Substitutions in a minibinder against a Sulfolobaceae thioesterase-like protein

Target, a fluoroacetyl-CoA-specific thioesterase-like domain-containing protein: MIVKVGESLEKTFIVKPEHSASAVSSGAVNVLSTPIMIAFMEDVSFTLAQKYLEKGKTTVGYHVDVKHLAPAPIGSEVRVKSTLIEINGKKLKFKVEAYYKDKKIGEGIHERVIVDTDEFMKRVNE

Starting minibinder, 76 residues: GLSPAFKFQMFAFAFSAGTAQEMFDFVQQLLKKVKSKKDKQEVLIYFMSRFLVKFGQEENPEVYEKFKKLFEEVNQ

This is the structural model for those sequences.
């Protein structure tokens, strides 16, 4: 793996009705739900890591410590950025941020671990 | 609560499933191992969220309806 601390990736997501708190059963309001915001952050972090991994390797989410700071209504363009800030053996630590327009709507830390895909899936299917 | 080992299996499969139906089938099997309603809800919220982001509702309407039905069953 030739991953470098400081590498980042940003993706834009459109908040759809099925992304709302009411649709995911996490609340009653029609704004981006916390579980979906975290899923956006994990998707970007996974994608960033995968760019640098050897064939046969993947990453598995290990830890999420994220604050949901502000709402984003249905129809919003939410920009999600993940930055690799630490490598410790097979453990990768990401700074994750989410924005709607010029407002930060979420931020935190996400950790993933590098695993051998086939070996890991074998253990999962026991 | 869900054990760390169980959560690790959950997280791993969410990003390795090749199709929406494969993810849903795995969730059904996981729920057989989960006893409390609160823990079942946690599993379902996690996987519904990843299903929506990875596969999409419009691209997989039949699987989306299956997830919704499973939520209703768990919430009773």
């Amino acid at each position: 793996m030739i991953v470098k601390v400081g590498e980042s990736l940003e993706k834009t997501f459109i908040v759809k009705p099925e992304h709302s708190a009411s649709a995911v059963s996490s609340g009653a309001v029609n704004v981006l739900s916390t579980p979906i915001m975290i899923a956006f952050m994990e998707d970007v972090s996974f994608t960033l890591a995968q760019k640098y991994l050897e064939k046969g390797k993947t990453t598995v989410g290990y830890h999420v410590d994220v604050k949901h700071l502000a709402p984003a209504p249905i129809g919003s363009e939410v920009r999600v950025k993940s930055t690799l800030i630490e490598i410790n053996g097979k453990k990768l630590k990401f700074k994750v941020e989410a924005y709607y327009k010029d407002k930060k709507i979420g931020e935190g830390i996400h950790e993933r671990v590098i695993v051998d895909t086939d070996e890991f899936m074998k253990r999962v299917n026991e | 609560g869900l054990s760390p080992a169980f959560k690790f299996q959950m997280f791993a499969f969410a990003f390795s499933a090749g199709t929406a139906q494969e993810m849903f089938d795995f969730v059904q099997q996981l729920l057989k191992k989960v006893k409390s309603k609160k823990d079942k809800q946690e599993v379902l919220i996690y996987f519904m969220s990843r299903f929506l982001v990875k596969f999409g509702q419009e691209e997989n309407p039949e699987v989306y309806e299956k997830f919704k039905k499973l939520f209703e069953e768990v919430n009773q």

Binder helix 1 lies against target strand residues Val60 and Gly61 and a helical patch of Phe120, Met121 and Val124. Helix 3 covers target Pro35, Ile36, Ala39 and Phe40, beside acidic Glu42 and Asp43. Helix 4 reaches target Glu18 and Ser25.

All structures and binding effects here are model predictions, and experiments might show otherwise. Each step modifies the template, meaning the best design so far, and is compared with it.

Step 1 combines F8L and Y46E, and predicted affinity is lower. Binder Phe8 rests on target Val60, Val113 and Phe120, while binder Tyr46 grazes target Glu42. The variant cannot be placed reliably, but leucine may underfill the hydrophobic patch, and glutamate may repel Glu42.

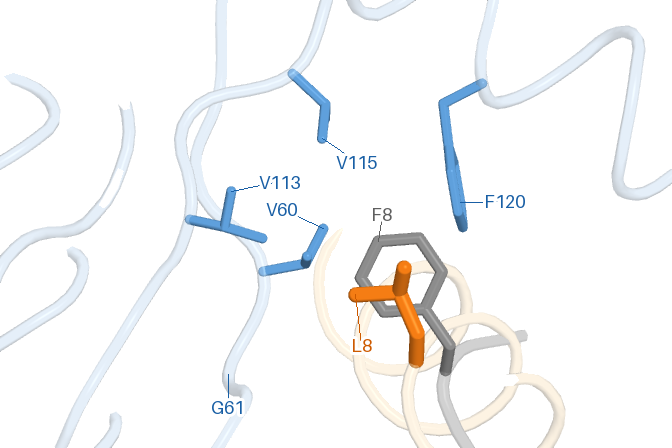
F8L near target Val60, Val113 and Phe120, with the old side chain gray, the new one orange and target residues blue. These views use one predicted model apiece and draw its polar contacts as dashes; a bond that most other predictions lack is treated as absent in the text.

Step 2, with S16K, S49N and V53N, is predicted to destabilize the complex greatly. Binder Ser16 meets target Met121, Ser49 meets target Pro35, and Val53 nestles among target Ile36, Ala39, Phe40 and Asp43. The new pose is uncertain; larger or more polar side chains probably suit these mostly nonpolar spots poorly.

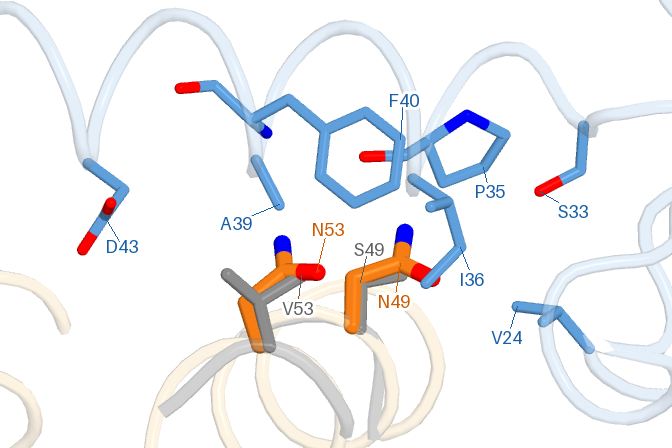
V53N and S49N laid onto the template's pose, near target Pro35, Ile36, Ala39 and Phe40.

Step 3 makes R50Y alone and underperforms in silico. Binder Arg50 leans on target Ala39 and forms a salt bridge with Glu42. No dependable pose emerges, but a neutral ring cannot preserve that charge pairing, a likely cost.

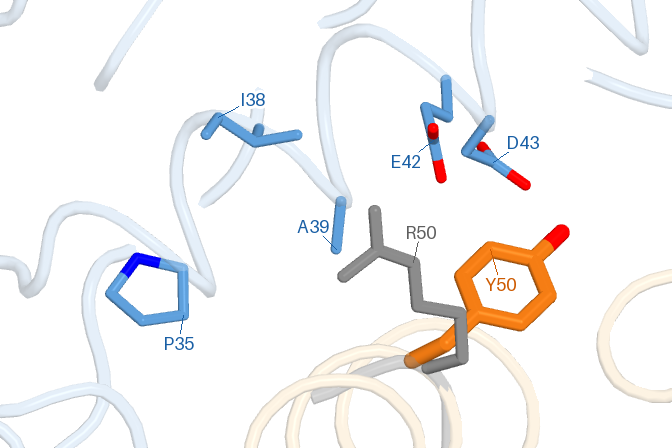
R50Y beside target Ala39, Glu42 and Asp43.

Step 4 pairs F13L with K71's introduction through F71K, and predicted affinity is higher. On binder helix 4, Phe71 simply lies against target Ser25; lysine retains that contact and donates hydrogen bonds to the backbone of Ser22, Ala23 and Ser25. Binder Leu13 only brushes target Val124, whereas Phe13 covers Met121 and Val124. The hydrogen bonds plausibly outweigh the lost packing, though neither substitution is tested alone. Both enter the template.

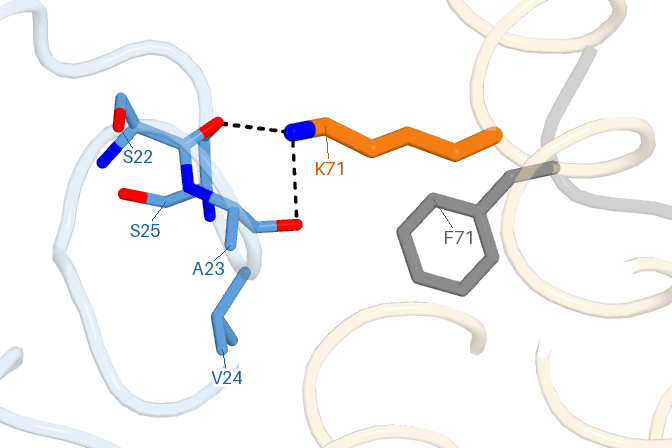
F71K beside target Ser22, Ala23, Val24 and Ser25.

Step 5 brings A12L, M48F and R50D, giving what is expected to be a much weaker binder. In the template, Ala12 sits against target Phe120, and Met48 skims target Ala23 and Val24. The variant's placement is unresolved. Extra bulk could crowd either spot, and binder Asp50 would face target Glu42 with a like charge.

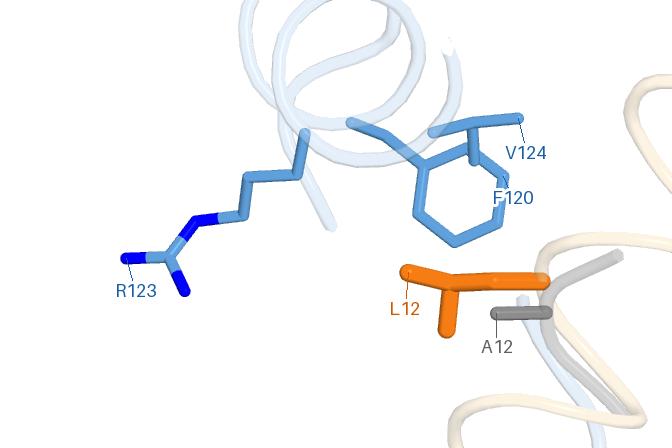
A12L near target Phe120, Arg123 and Val124.

In step 6, L13F and L52I leave predicted affinity far lower, with no trustworthy pose. Binder Leu52 contacts target Glu18 and Ile36, and beta-branched isoleucine may fit there poorly. Since Phe13 merely restores a starting residue, suspicion leans toward L52I, without proof.

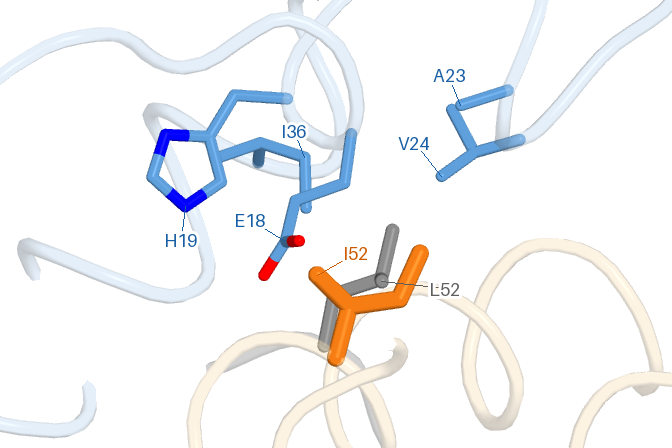
L52I near target Glu18, His19 and Ile36.

Step 7, Y46H with Y64K, underperforms badly in silico. Binder Tyr64 on helix 4 lies against target Glu18, and Tyr46 scarcely reaches target Glu42. Lysine might seem a natural partner for glutamate, but no reliable pose supports that pairing. Losing either tyrosine's broad ring may matter.

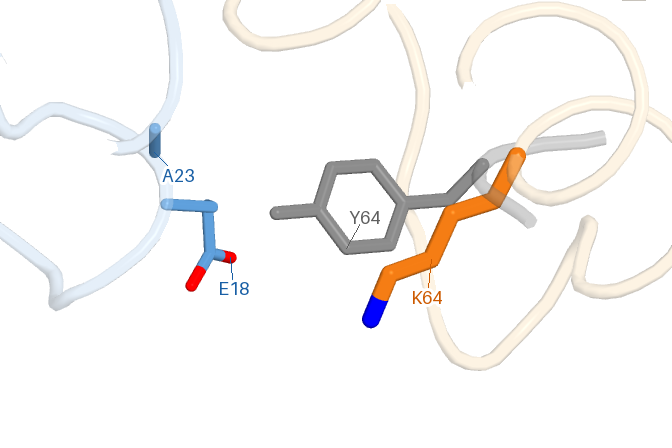
Y64K near target Glu18 and Ala23.

Step 8 makes Q57A, which is predicted to stabilize the complex. This binder loop position touches target Glu18 before and after, while binder Ser49 loses contact with target Ile36. The contacts do not explain the gain. Ala57 joins the template.

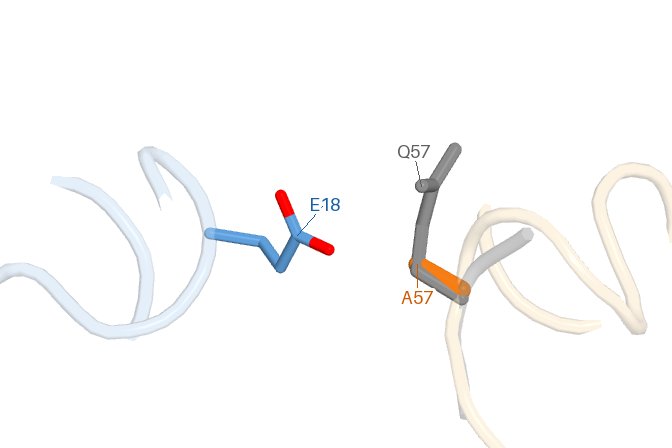
Q57A beside target Glu18.

With V53E alone in step 9, predicted affinity is far lower. The variant has no settled placement, but glutamate would put a charge against target Ile36, Ala39 and Phe40, next to acidic Asp43. Together with step 2, this suggests that binder position 53 needs a nonpolar side chain.

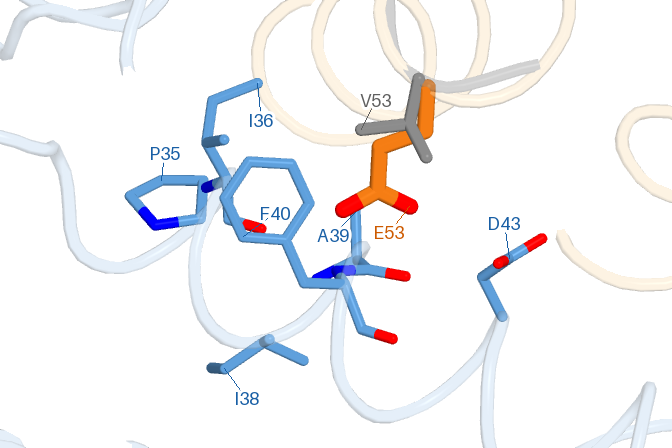
V53E laid onto the template's pose, among target Ile36, Ala39, Phe40 and Asp43.

Step 10 introduces F15D and L44H, and the result is expected to be a stronger binder. Binder Phe15 lies on target Phe46 and Thr58; aspartate instead touches Val60, hydrogen-bonds to the Gly61 backbone and forms a salt bridge with Arg112. Binder Tyr46 also gains a hydrogen bond to target Glu42. Binder position 44 makes no lasting target contact either way, so Asp15 seems the likelier contributor, although it is not isolated. Both substitutions carry forward.

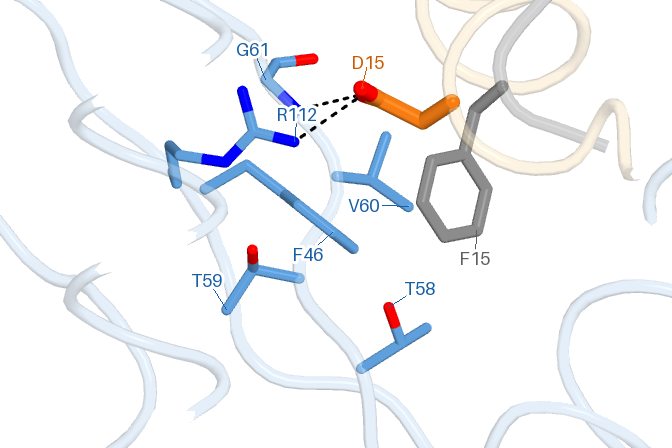
F15D among target Phe46, Thr58, Val60, Gly61 and Arg112.

Step 11, F8I plus D15Y, is predicted to destabilize the complex. Binder Ile8 keeps target Phe120 but loses Val60 and Tyr62. Binder Tyr15 settles on target Phe46, giving up the bonds to Gly61 and Arg112. Either loss could account for the decline.

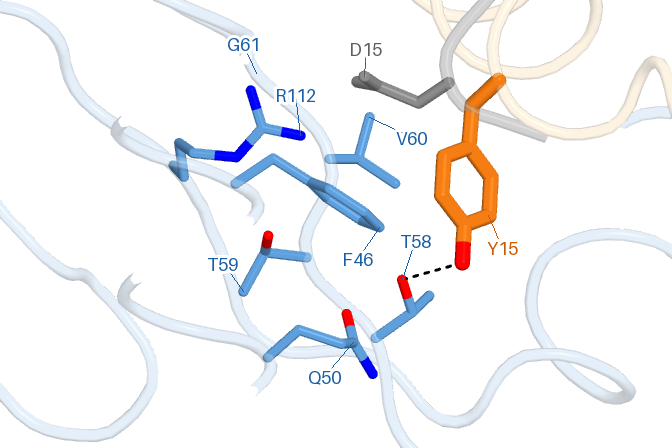
D15Y among target Phe46, Val60, Gly61 and Arg112.

Step 12 combines F11Y, S49Y and R50Y, and predicted affinity is much lower. Binder Phe11 contacts target Gly61 and Tyr62, while little Ser49 fits against target Pro35 and Ile36. The new geometry is uncertain, but a ring at position 49 may not fit, and R50Y again removes the charge that pairs with target Glu42.

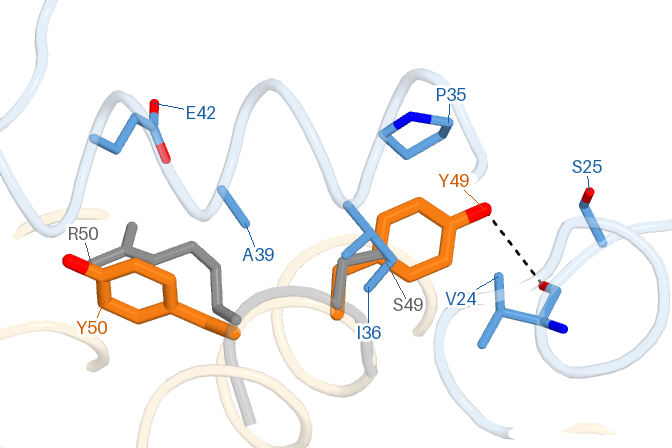
S49Y and R50Y near target Pro35, Ile36, Ala39 and Glu42.

In step 13, Q9D with I45F underperforms severely in silico. Binder Phe45 meets the same target residues as isoleucine, Val24, Ser25 and Pro35, and binder position 9 loses only a glancing contact with target Val124. These small differences leave so large a drop unexplained.

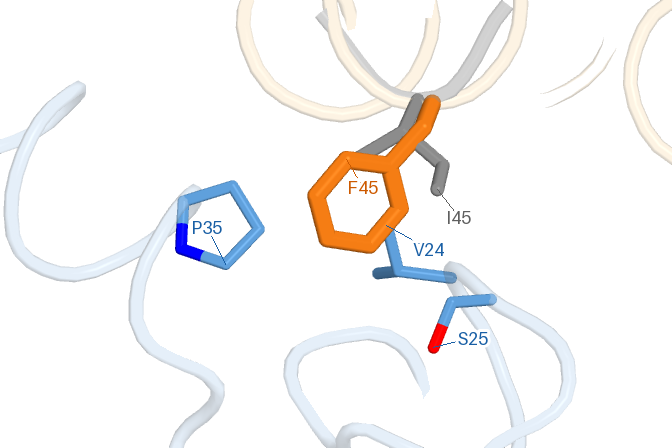
I45F against target Val24, Ser25 and Pro35.

Step 14 makes F11Y, L13P and K71R, and a far weaker binder is expected. Binder Tyr11 retains target Gly61 and Tyr62. Binder Arg71 still hydrogen-bonds to target Ser22 and Ala23 but loses Ser25, and binder Tyr64 leaves target Glu18. Pro13 loosens the contact with target Val124 and, lacking a backbone amide hydrogen, may also disrupt binder helix 1.

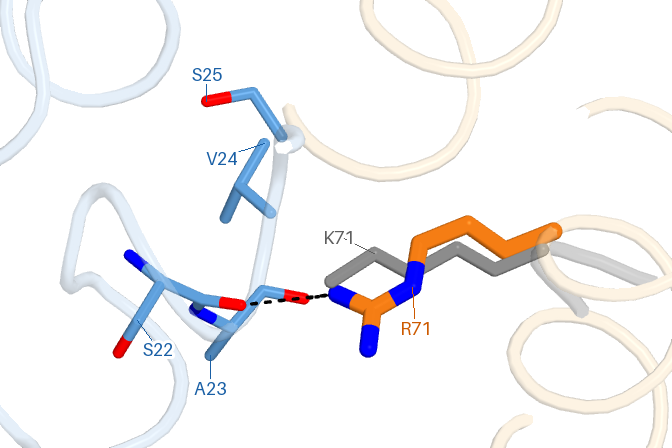
K71R beside target Ser22, Ala23 and Ser25.

Step 15 pairs F11L and Y46T, and predicted affinity is lower. Binder Leu11 only grazes the target strand from Val60 to Tyr62, and Thr46 loses tyrosine's hydrogen bond to target Glu42. Both replacements may be too short to engage their partners.

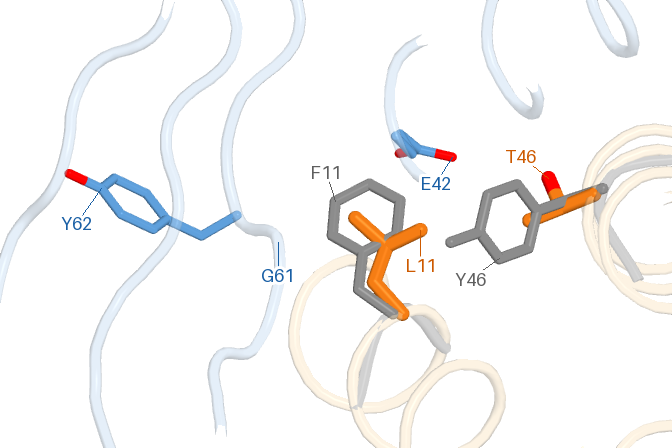
F11L and Y46T near target Glu42, Gly61 and Tyr62.

Step 16, with F11M, S16L and R50K, outperforms the template in silico. Binder Leu16 extends serine's contact with target Met121 to Val60 and Phe120, and binder Ala12 also gains Val60. Met11 keeps target Gly61 and Tyr62. Lys50 preserves the salt bridge to target Glu42, but loses packing on Ala39 and Glu42 and sits near positively charged Arg112. Fuller hydrophobic packing along helix 1 is a plausible reason for the gain, though the effects are not separated. All three are kept.

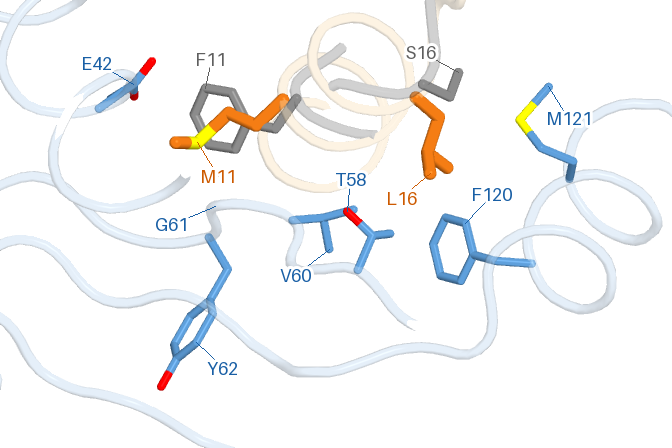
F11M and S16L near target Val60, Gly61, Tyr62, Phe120 and Met121.

The best design in the series comes from step 16 and carries F11M, F13L, F15D, S16L, L44H, R50K, Q57A and F71K. Its predicted affinity is far higher than the starting design's, and its interface is modelled with confidence.

Its sequence: GLSPAFKFQMMALADLAGTAQEMFDFVQQLLKKVKSKKDKQEVHIYFMSKFLVKFGAEENPEVYEKFKKLKEEVNQ

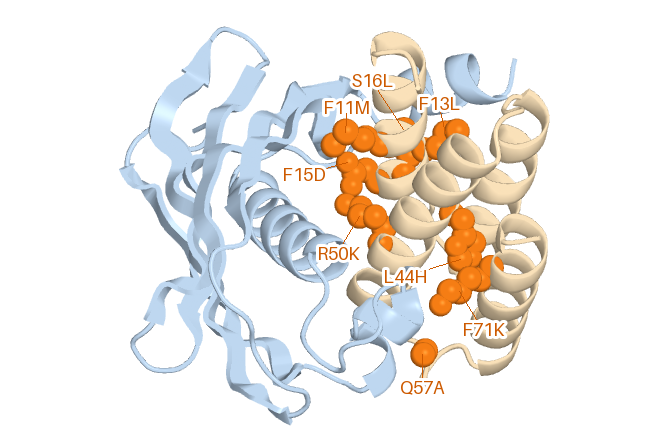
The whole final complex, with the target pale blue, the binder pale orange and side chains that differ from the start as orange spheres.

On binder helix 1, the predictions favor a hydrophobic face over target Val60, Tyr62, Phe120, Met121 and Val124: aromatic Phe8, flexible Met11, small Ala12, and leucines at 13 and 16. Beside these, they favor a short acidic residue at 15, reaching target Arg112 and the Gly61 backbone.

On helix 3, they favor aliphatic Ile45, Leu52 and Val53 with small Ser49, together covering the region around target Pro35 and Ile36. Target Glu42 is best served by Tyr46 and a positive charge at binder position 50. Further along the binder, Ala57 and Tyr64 rest on target Glu18, and Lys71 donates hydrogen bonds to the target backbone at Ser22, Ala23 and Ser25.

The clearest things to avoid, each tested alone, are an acid at binder position 53 and trading the positive charge at 50 for tyrosine. Combined substitutions argue more tentatively against bulk at 12, 45 or 49, isoleucine at 52, smaller side chains at 8 or 46, and proline within helix 1.